# Minibinder substitutions against Cas2

The target was CRISPR-associated endoribonuclease Cas2.

Target sequence: MQVLLIYDIPSDRLRNRVADLCLDYGLERIQYSAFAGELQRTHQEELMLRIKKRLGKQPGDVRLVPICQRDWMARLERLKPTGGDRPAPGTSPMSGRRGRRG

Starting minibinder: MTNREWAERIFARADRLAESGKASRRAVMQVREAAALILLIGVPLPREPESDEELIRFAREAVEEWERRQ

A model of the two together, with the target as the first chain:
Amino acid sequence: MQVLLIYDIPSDRLRNRVADLCLDYGLERIQYSAFAGELQRTHQEELMLRIKKRLGKQPGDVRLVPICQRDWMARLERLKPTGGDRPAPGTSPMSGRRGRRG
Amino acid sequence: MTNREWAERIFARADRLAESGKASRRAVMQVREAAALILLIGVPLPREPESDEELIRFAREAVEEWERRQ
């Protein structure tokens, strides 16, 4: 299962330790404050527990968000361009979801 | 504009929100979550947000809508 881990941790030292934990669990950095990758449920729980222990009482929030495989695979298929890197300008930024009109 | 370009702009706005101190940590996290979902799976926003208030509201609504479909 693909997971997203995002955080807001003011301490540079603590933030770097949390980032190192994410890397140790095989997650890949996708942005300054975000990691993503495949992670089994038991490892997701373990990682979050270790992060919370490292945070202790210090300021910081961390969130782990599971992303189902169907959503992940559907996006990859839609983004295989045929020579352009621009989305259609006339396409509404709203719905990509079944049965929803935006 | 590509989903990656969109997401990077929204991440940058989340960082500016955090630095400003005007938004709660929860709001910043919701904006970051929305930006990551844009990047990873192409979750849409209604339009480009024109204010920090709209940014926070659009991000929350986008995350909540995605969660309802899970």

All structures and binding outcomes described here were computed, and none was measured in an experiment.

## V43A

V43A was predicted to weaken binding greatly relative to the starting design, and the mutant could not be placed reliably on Cas2. Binder Val43, in the loop after helix 2, had made no persistent target contact, so the contacts did not explain the loss. It may have supported the binder's own fold.

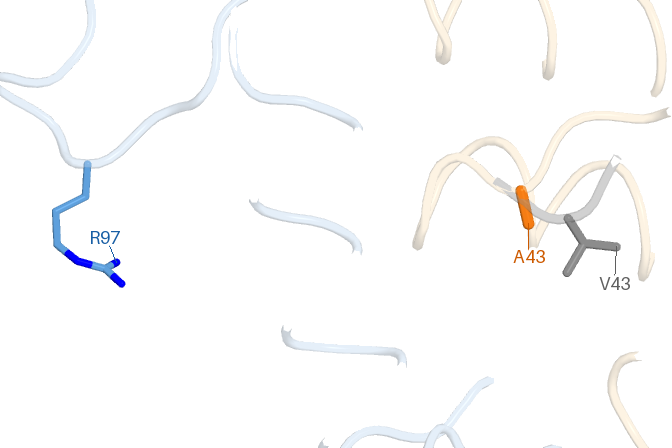
Binder substitution V43A near target Arg97, with the old side chain in gray, the new one in orange and target residues in blue. The close-ups each come from a single predicted structure, whose polar contacts are dashed; the text follows the consensus of the predictions, so the two can differ.

## A36G

Computed binding went up with A36G, in helix 2. Binder Ala36 had packed against target Leu4, which glycine only grazed. The binder shifted, its Arg32 gaining contact with target Ile6 and its Leu40 losing contact with target Ile30. Removing the methyl group may have let the helix settle better against the target's strands. This mutant became the working design.

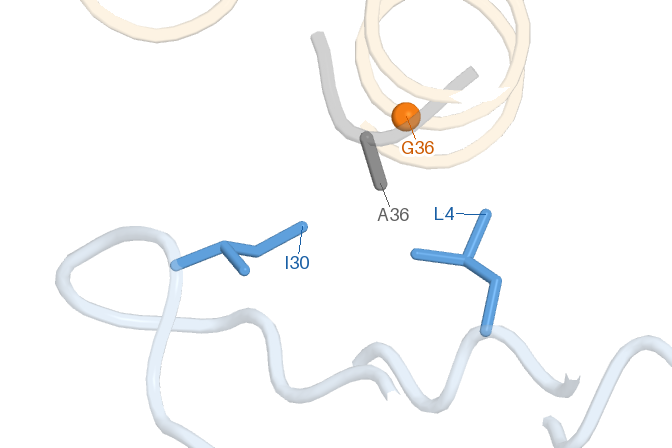
Binder substitution A36G with target Leu4 and Ile30.

## R32G

R32G was expected to hurt binding badly and gave no dependable bound model. From helix 2, binder Arg32 had formed a salt bridge with target Asp8, hydrogen-bonded to the backbone of Tyr7 and packed against Ile6 and Ser33. Glycine could supply none of this, and a second glycine may also have loosened the helix.

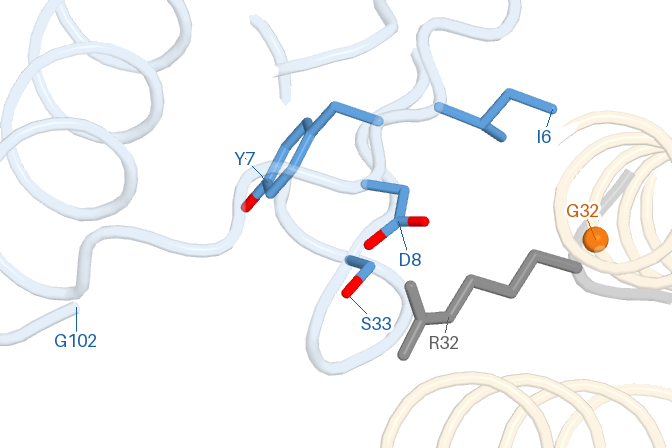
Binder substitution R32G with target Ile6, Tyr7, Asp8, Ser33 and Gly102.

## E8T and R25K

Together, E8T and R25K were strongly disfavored by the calculation, which left the binder's position uncertain. Binder Glu8, in helix 1, had only brushed target Gln31, while binder Arg25, in helix 2, had lain against target Asp8 and Asp61. Lysine keeps the charge but lacks arginine's broad hydrogen-bonding group, and threonine suits helices poorly. Either could have been responsible.

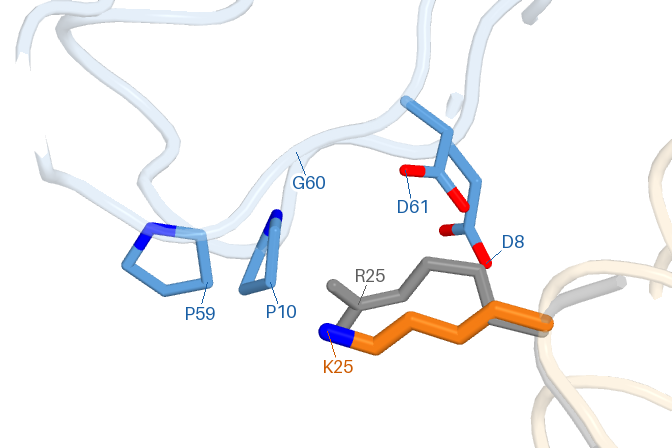
Binder substitution R25K, overlaid on the earlier pose, with target Asp8, Pro10, Pro59, Gly60 and Asp61.

## E8Q

E8Q was predicted to be beneficial. Binder Gln8 touched target Gln31 as lightly as the glutamate had, but the pose moved and binder Ile41 gained a backbone hydrogen bond with target Arg78. A neutral amide may have suited this uncharged neighbor better than a carboxylate, although the local contacts showed no clear cause. E8Q joined A36G in the working design.

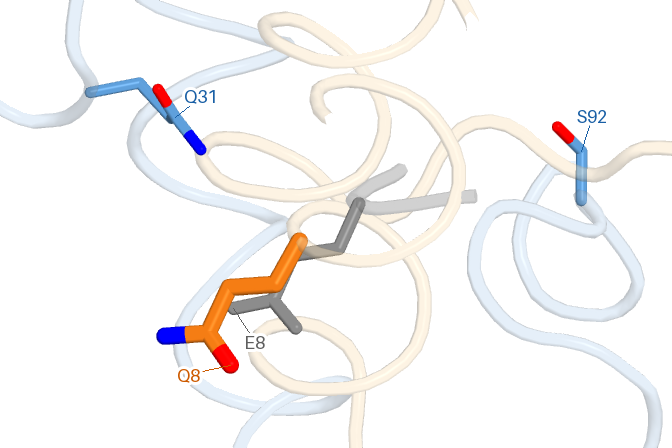
Binder substitution E8Q with target Gln31 and Ser92.

## I41N and W66F

Computed binding fell sharply with I41N and W66F, and no convincing complex emerged. Binder Ile41, at the end of helix 2, had packed against target Ile67, Asp71, Trp72 and Arg75. Binder Trp66, in helix 3, had covered target Val65 and Ile67 and hydrogen-bonded to Asp71. Asparagine brought a polar group to a largely hydrophobic patch, and phenylalanine lacked the indole NH donor. Their effects could not be separated.

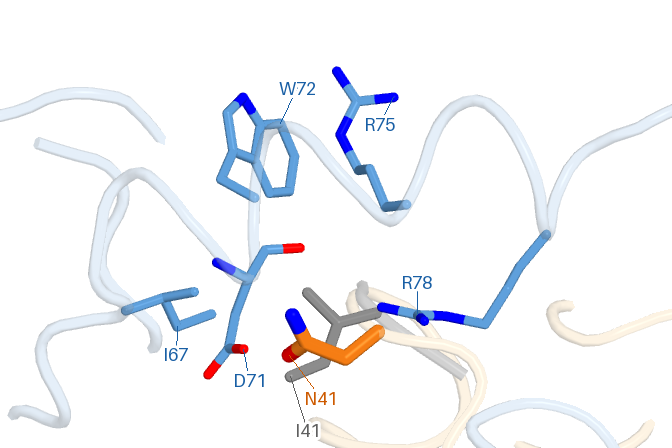
Binder substitution I41N, overlaid on the earlier pose, with target Ile67, Asp71, Trp72, Arg75 and Arg78.

## I41L

I41L was predicted to weaken binding greatly. Binder Leu41 still packed against target Ile67, Trp72 and Arg75, but lost the Asp71 contact and the backbone hydrogen bond with Arg78. Binder Leu37 also came away from target Ile67. Because the two side chains differ only in branching, the result suggested that shape mattered here as well as hydrophobicity.

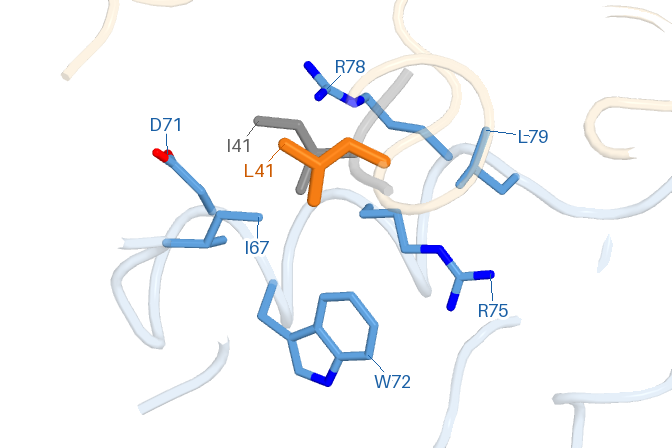
Binder substitution I41L with target Ile67, Asp71, Trp72, Arg75, Arg78 and Leu79.

## L40R

The calculation heavily disfavored L40R and found no trustworthy binding position for it. Binder Leu40, in helix 2, had sat among target Leu4, Ala36, Ile67 and Trp72. That nonpolar cluster probably could neither accommodate the longer arginine nor compensate for burying its charge.

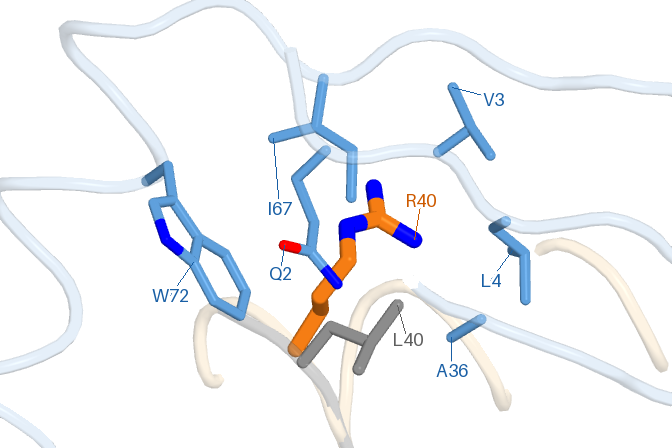
Binder substitution L40R, overlaid on the earlier pose, with target Gln2, Val3, Leu4, Ala36, Ile67 and Trp72.

## R47E

R47E was predicted to be highly deleterious. Neither residue at this binder loop position made lasting contact with Cas2, yet the pose changed. Binder Leu40 lost target Trp72, and binder Ile41 lost target Asp71 and its backbone hydrogen bond with Arg78. The charge reversal apparently acted indirectly, perhaps by altering the loop after helix 2.

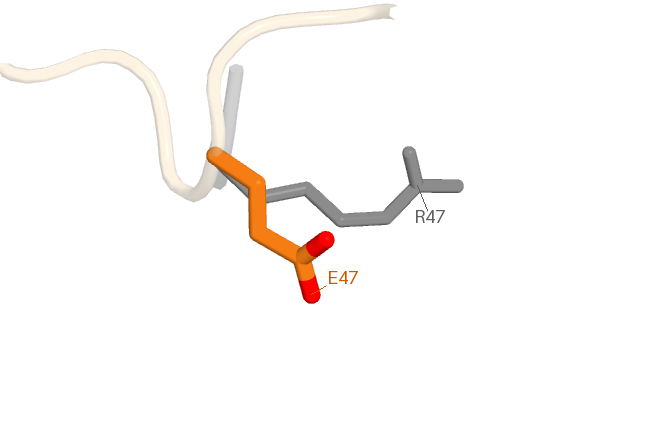
Binder substitution R47E, with the old binder overlaid on the new pose and no target residue near enough to draw.

## E33D

E33D was expected to hurt binding severely, and the mutant had no well-defined place on the target. Binder Glu33, in helix 2, had packed against target Ile6 and Val65 while forming a salt bridge with Arg63. Aspartate, one methylene shorter, may have fallen short of the arginine and held its charge too near the hydrophobic residues.

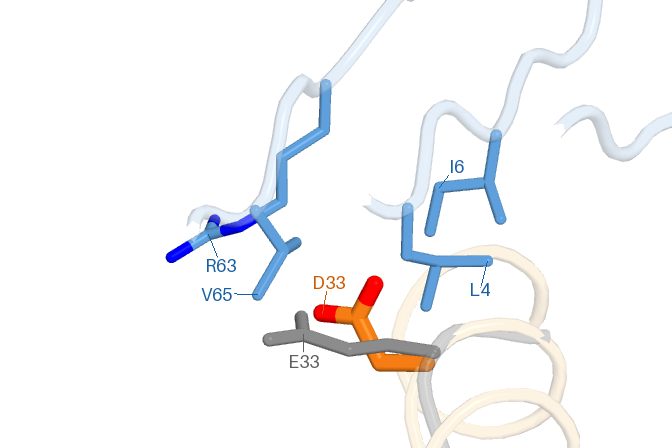
Binder substitution E33D, overlaid on the earlier pose, with target Leu4, Ile6, Arg63 and Val65.

## R32E

With R32E, computed binding dropped steeply and the bound arrangement became unreliable. Binder Arg32 had paired with target Asp8 and the Tyr7 backbone, whereas glutamate would have faced Asp8 with a like charge and no side-chain donor. Taken with R32G, this pointed to a need for arginine's reach, charge and hydrogen bonding.

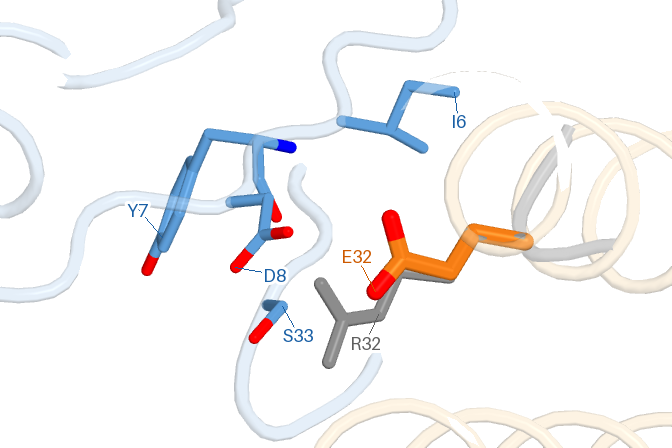
Binder substitution R32E, overlaid on the earlier pose, with target Ile6, Tyr7, Asp8 and Ser33.

## T2M and L39Y

The combination of T2M and L39Y was predicted to strengthen binding. Binder position 2, at the N-terminus, had no stable target contact before or after. In helix 2, binder Tyr39 packed against target Ile30 as leucine had, and a shift in pose brought binder Phe11 onto Ile30 too. Better aromatic coverage of that residue was a plausible explanation, but neither substitution was tested alone. Both entered the working design.

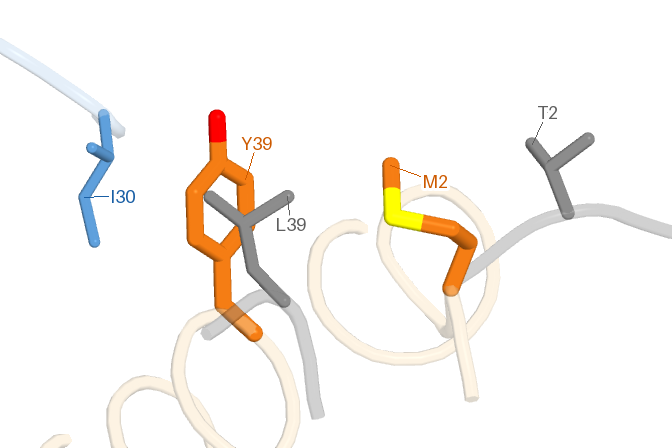
Binder substitutions L39Y and T2M, with target Ile30.

## W6Q and E33A

W6Q with E33A was disfavored by the calculation. Binder Trp6, in helix 1, had just touched target Gly90, and glutamine made no regular contact. Binder Ala33 only skimmed target Leu4 and Ile6, giving up glutamate's packing against Ile6, Arg63 and Val65 and its salt bridge with Arg63. As with E33D, lost reach was a likely factor, though W6Q may have contributed.

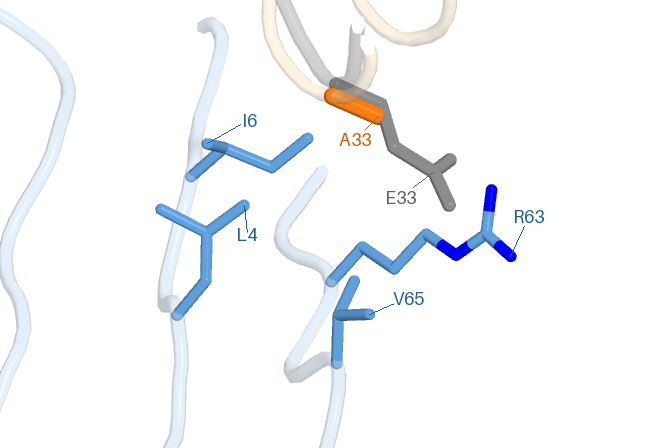
Binder substitution E33A with target Leu4, Ile6, Arg63 and Val65.

## R16E and I41L

Computed binding went down with R16E and I41L. Binder position 16, in helix 1, stayed clear of the target. Binder Leu41 lost target Asp71 but made a backbone hydrogen bond with Arg78, which Ile41 by now lacked. As the pose shifted, binder Glu33 lost its packing against target Arg63, binder Glu67 its salt bridge with Arg63, and binder Trp66 its hydrogen bond to target Asp71.

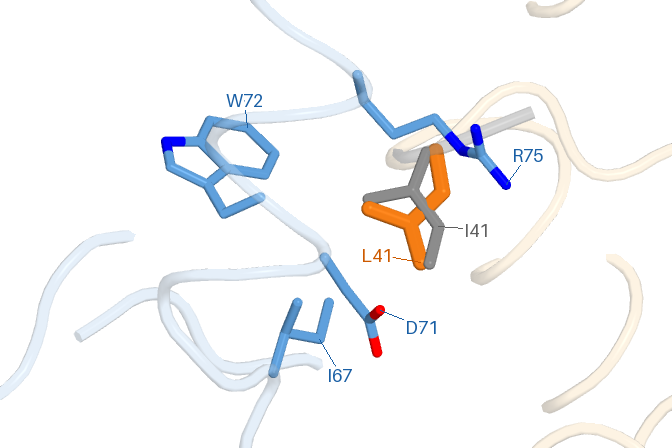
Binder substitution I41L, from the mutant also carrying R16E, with target Ile67, Asp71, Trp72 and Arg75.

## I41L with Met2 and Tyr39 present

Made alone in this working design, I41L was predicted to be deleterious, so the previous loss did not require R16E. Binder Leu41 again traded contact with target Asp71 for the Arg78 backbone bond. The binder moved, losing its Glu33 packing against target Arg63 and its Trp66 hydrogen bond to Asp71. Every Leu41 mutant lost the position's contact with Asp71, suggesting that isoleucine's branching fitted this site better.

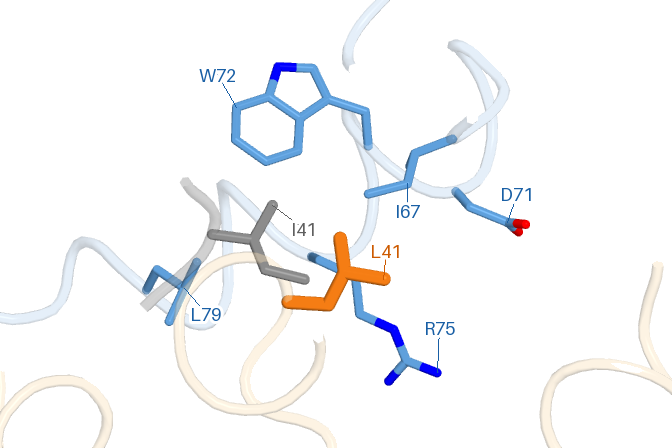
Binder substitution I41L with target Ile67, Asp71, Trp72, Arg75 and Leu79.

## Q30A

Q30A was predicted to be neutral. Although binder position 30 lay in helix 2, neither glutamine nor alanine engaged the target consistently, and alanine probably preserved the helix. The substitution was not carried forward.

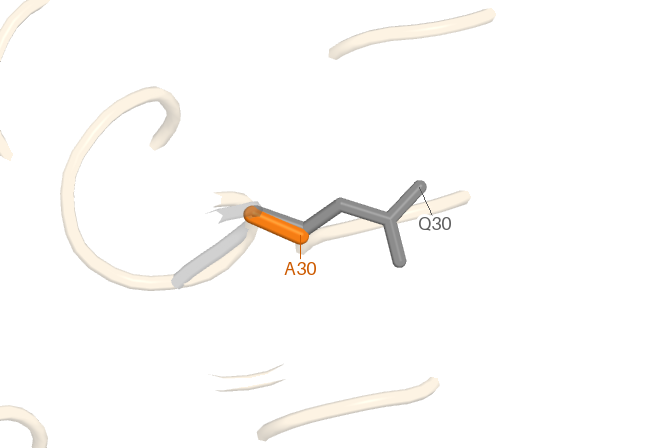
Binder substitution Q30A, with no target residue near enough to draw.

## Q8N and E67Q

Q8N and E67Q left computed binding about the same. Binder Gln8 had come to hydrogen-bond to the backbone of target Ile30. The shorter Asn8 bonded to target Gln31 instead, and binder Asp15 lost its own bond to Gln31. In helix 3, binder Gln67 replaced a salt bridge to target Arg63 with a glancing contact. These interactions may have been dispensable, or the changes may have offset each other. Neither substitution was kept.

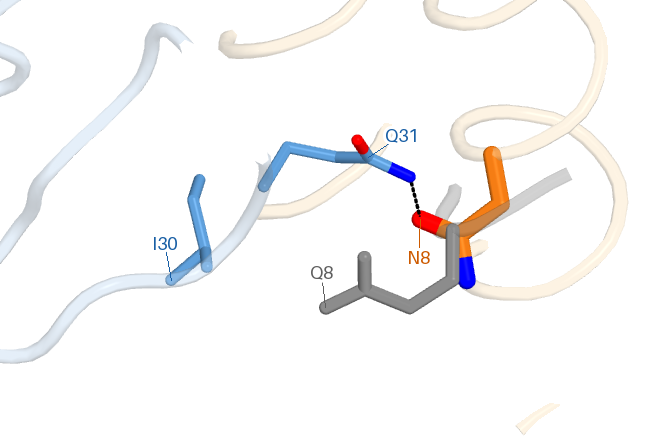
Binder substitution Q8N with target Ile30 and Gln31.

## L37Y

L37Y was expected to hurt binding. Binder Leu37, in helix 2, had lightly touched target Leu4 and Ile67, whereas tyrosine packed against Val65 and Ile67. The pose shifted, however, and binder Glu33, Leu40 and Trp66 lost packing against target Arg63, Ile67 and Val65, respectively. The larger ring seemed to gain its contacts by displacing its neighbors.

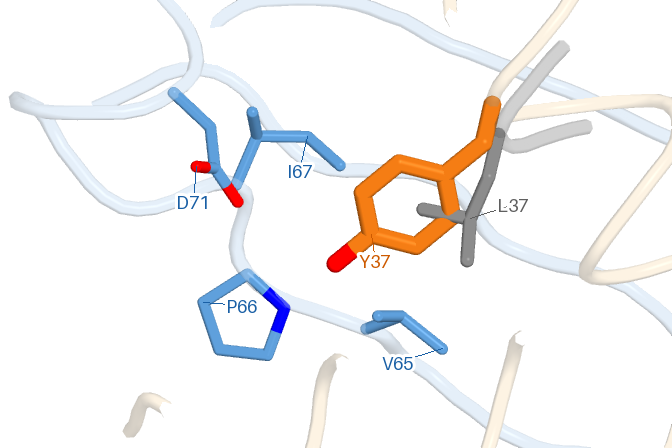
Binder substitution L37Y with target Val65, Pro66, Ile67 and Asp71.

## Final design

The best design carried T2M, E8Q, A36G and L39Y. It was predicted to bind far more strongly than the starting design, and its interface was modelled with confidence.

Final sequence: MMNREWAQRIFARADRLAESGKASRRAVMQVREAAGLIYLIGVPLPREPESDEELIRFAREAVEEWERRQ

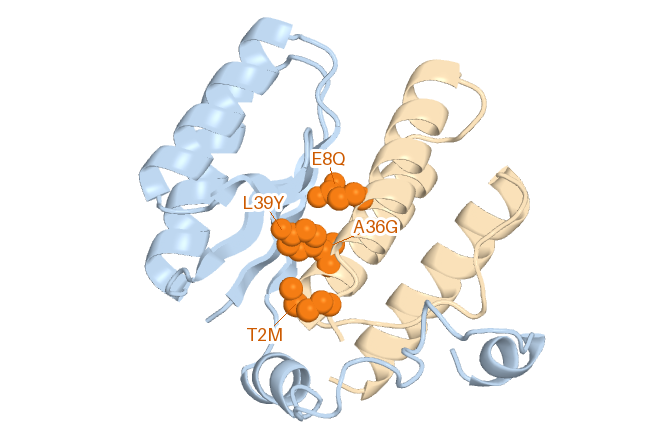
The final complex, with the target in pale blue, the binder in pale orange and side chains that differ from the start as orange spheres.

## What the predictions favored against Cas2

Binder helix 2 carried most of the interface. At its polar end, the predictions favored Arg32 against target Asp8 and the Tyr7 backbone, and a full-length Glu33 reaching target Arg63. Binder Arg25 formed salt bridges with target Asp8 and Asp61, and binder Met29 packed against target Ile6, Tyr7, Asp8, Asp61 and Val62, though neither was varied alone.

Farther along, the predictions favored closely fitted nonpolar residues: binder Leu40 among target Leu4, Ala36, Ile67 and Trp72, and binder Ile41 against target Ile67, Asp71, Trp72 and Arg75. Glycine was preferred to alanine at binder position 36, and leucine to tyrosine at 37.

On the flanks, binder Phe11 and Tyr39 covered target Ile30, with the neutral Gln8 favored over glutamate nearby. Binder Trp66 covered target Val65 and Ile67 and hydrogen-bonded to Asp71.

The predictions argued against removing or reversing the charge at binder position 32, shortening 33, adding bulk at 37, burying a charge at 40 or changing the branching at 41. They also favored keeping binder loop residues Val43 and Arg47, even though neither made sustained contact with Cas2.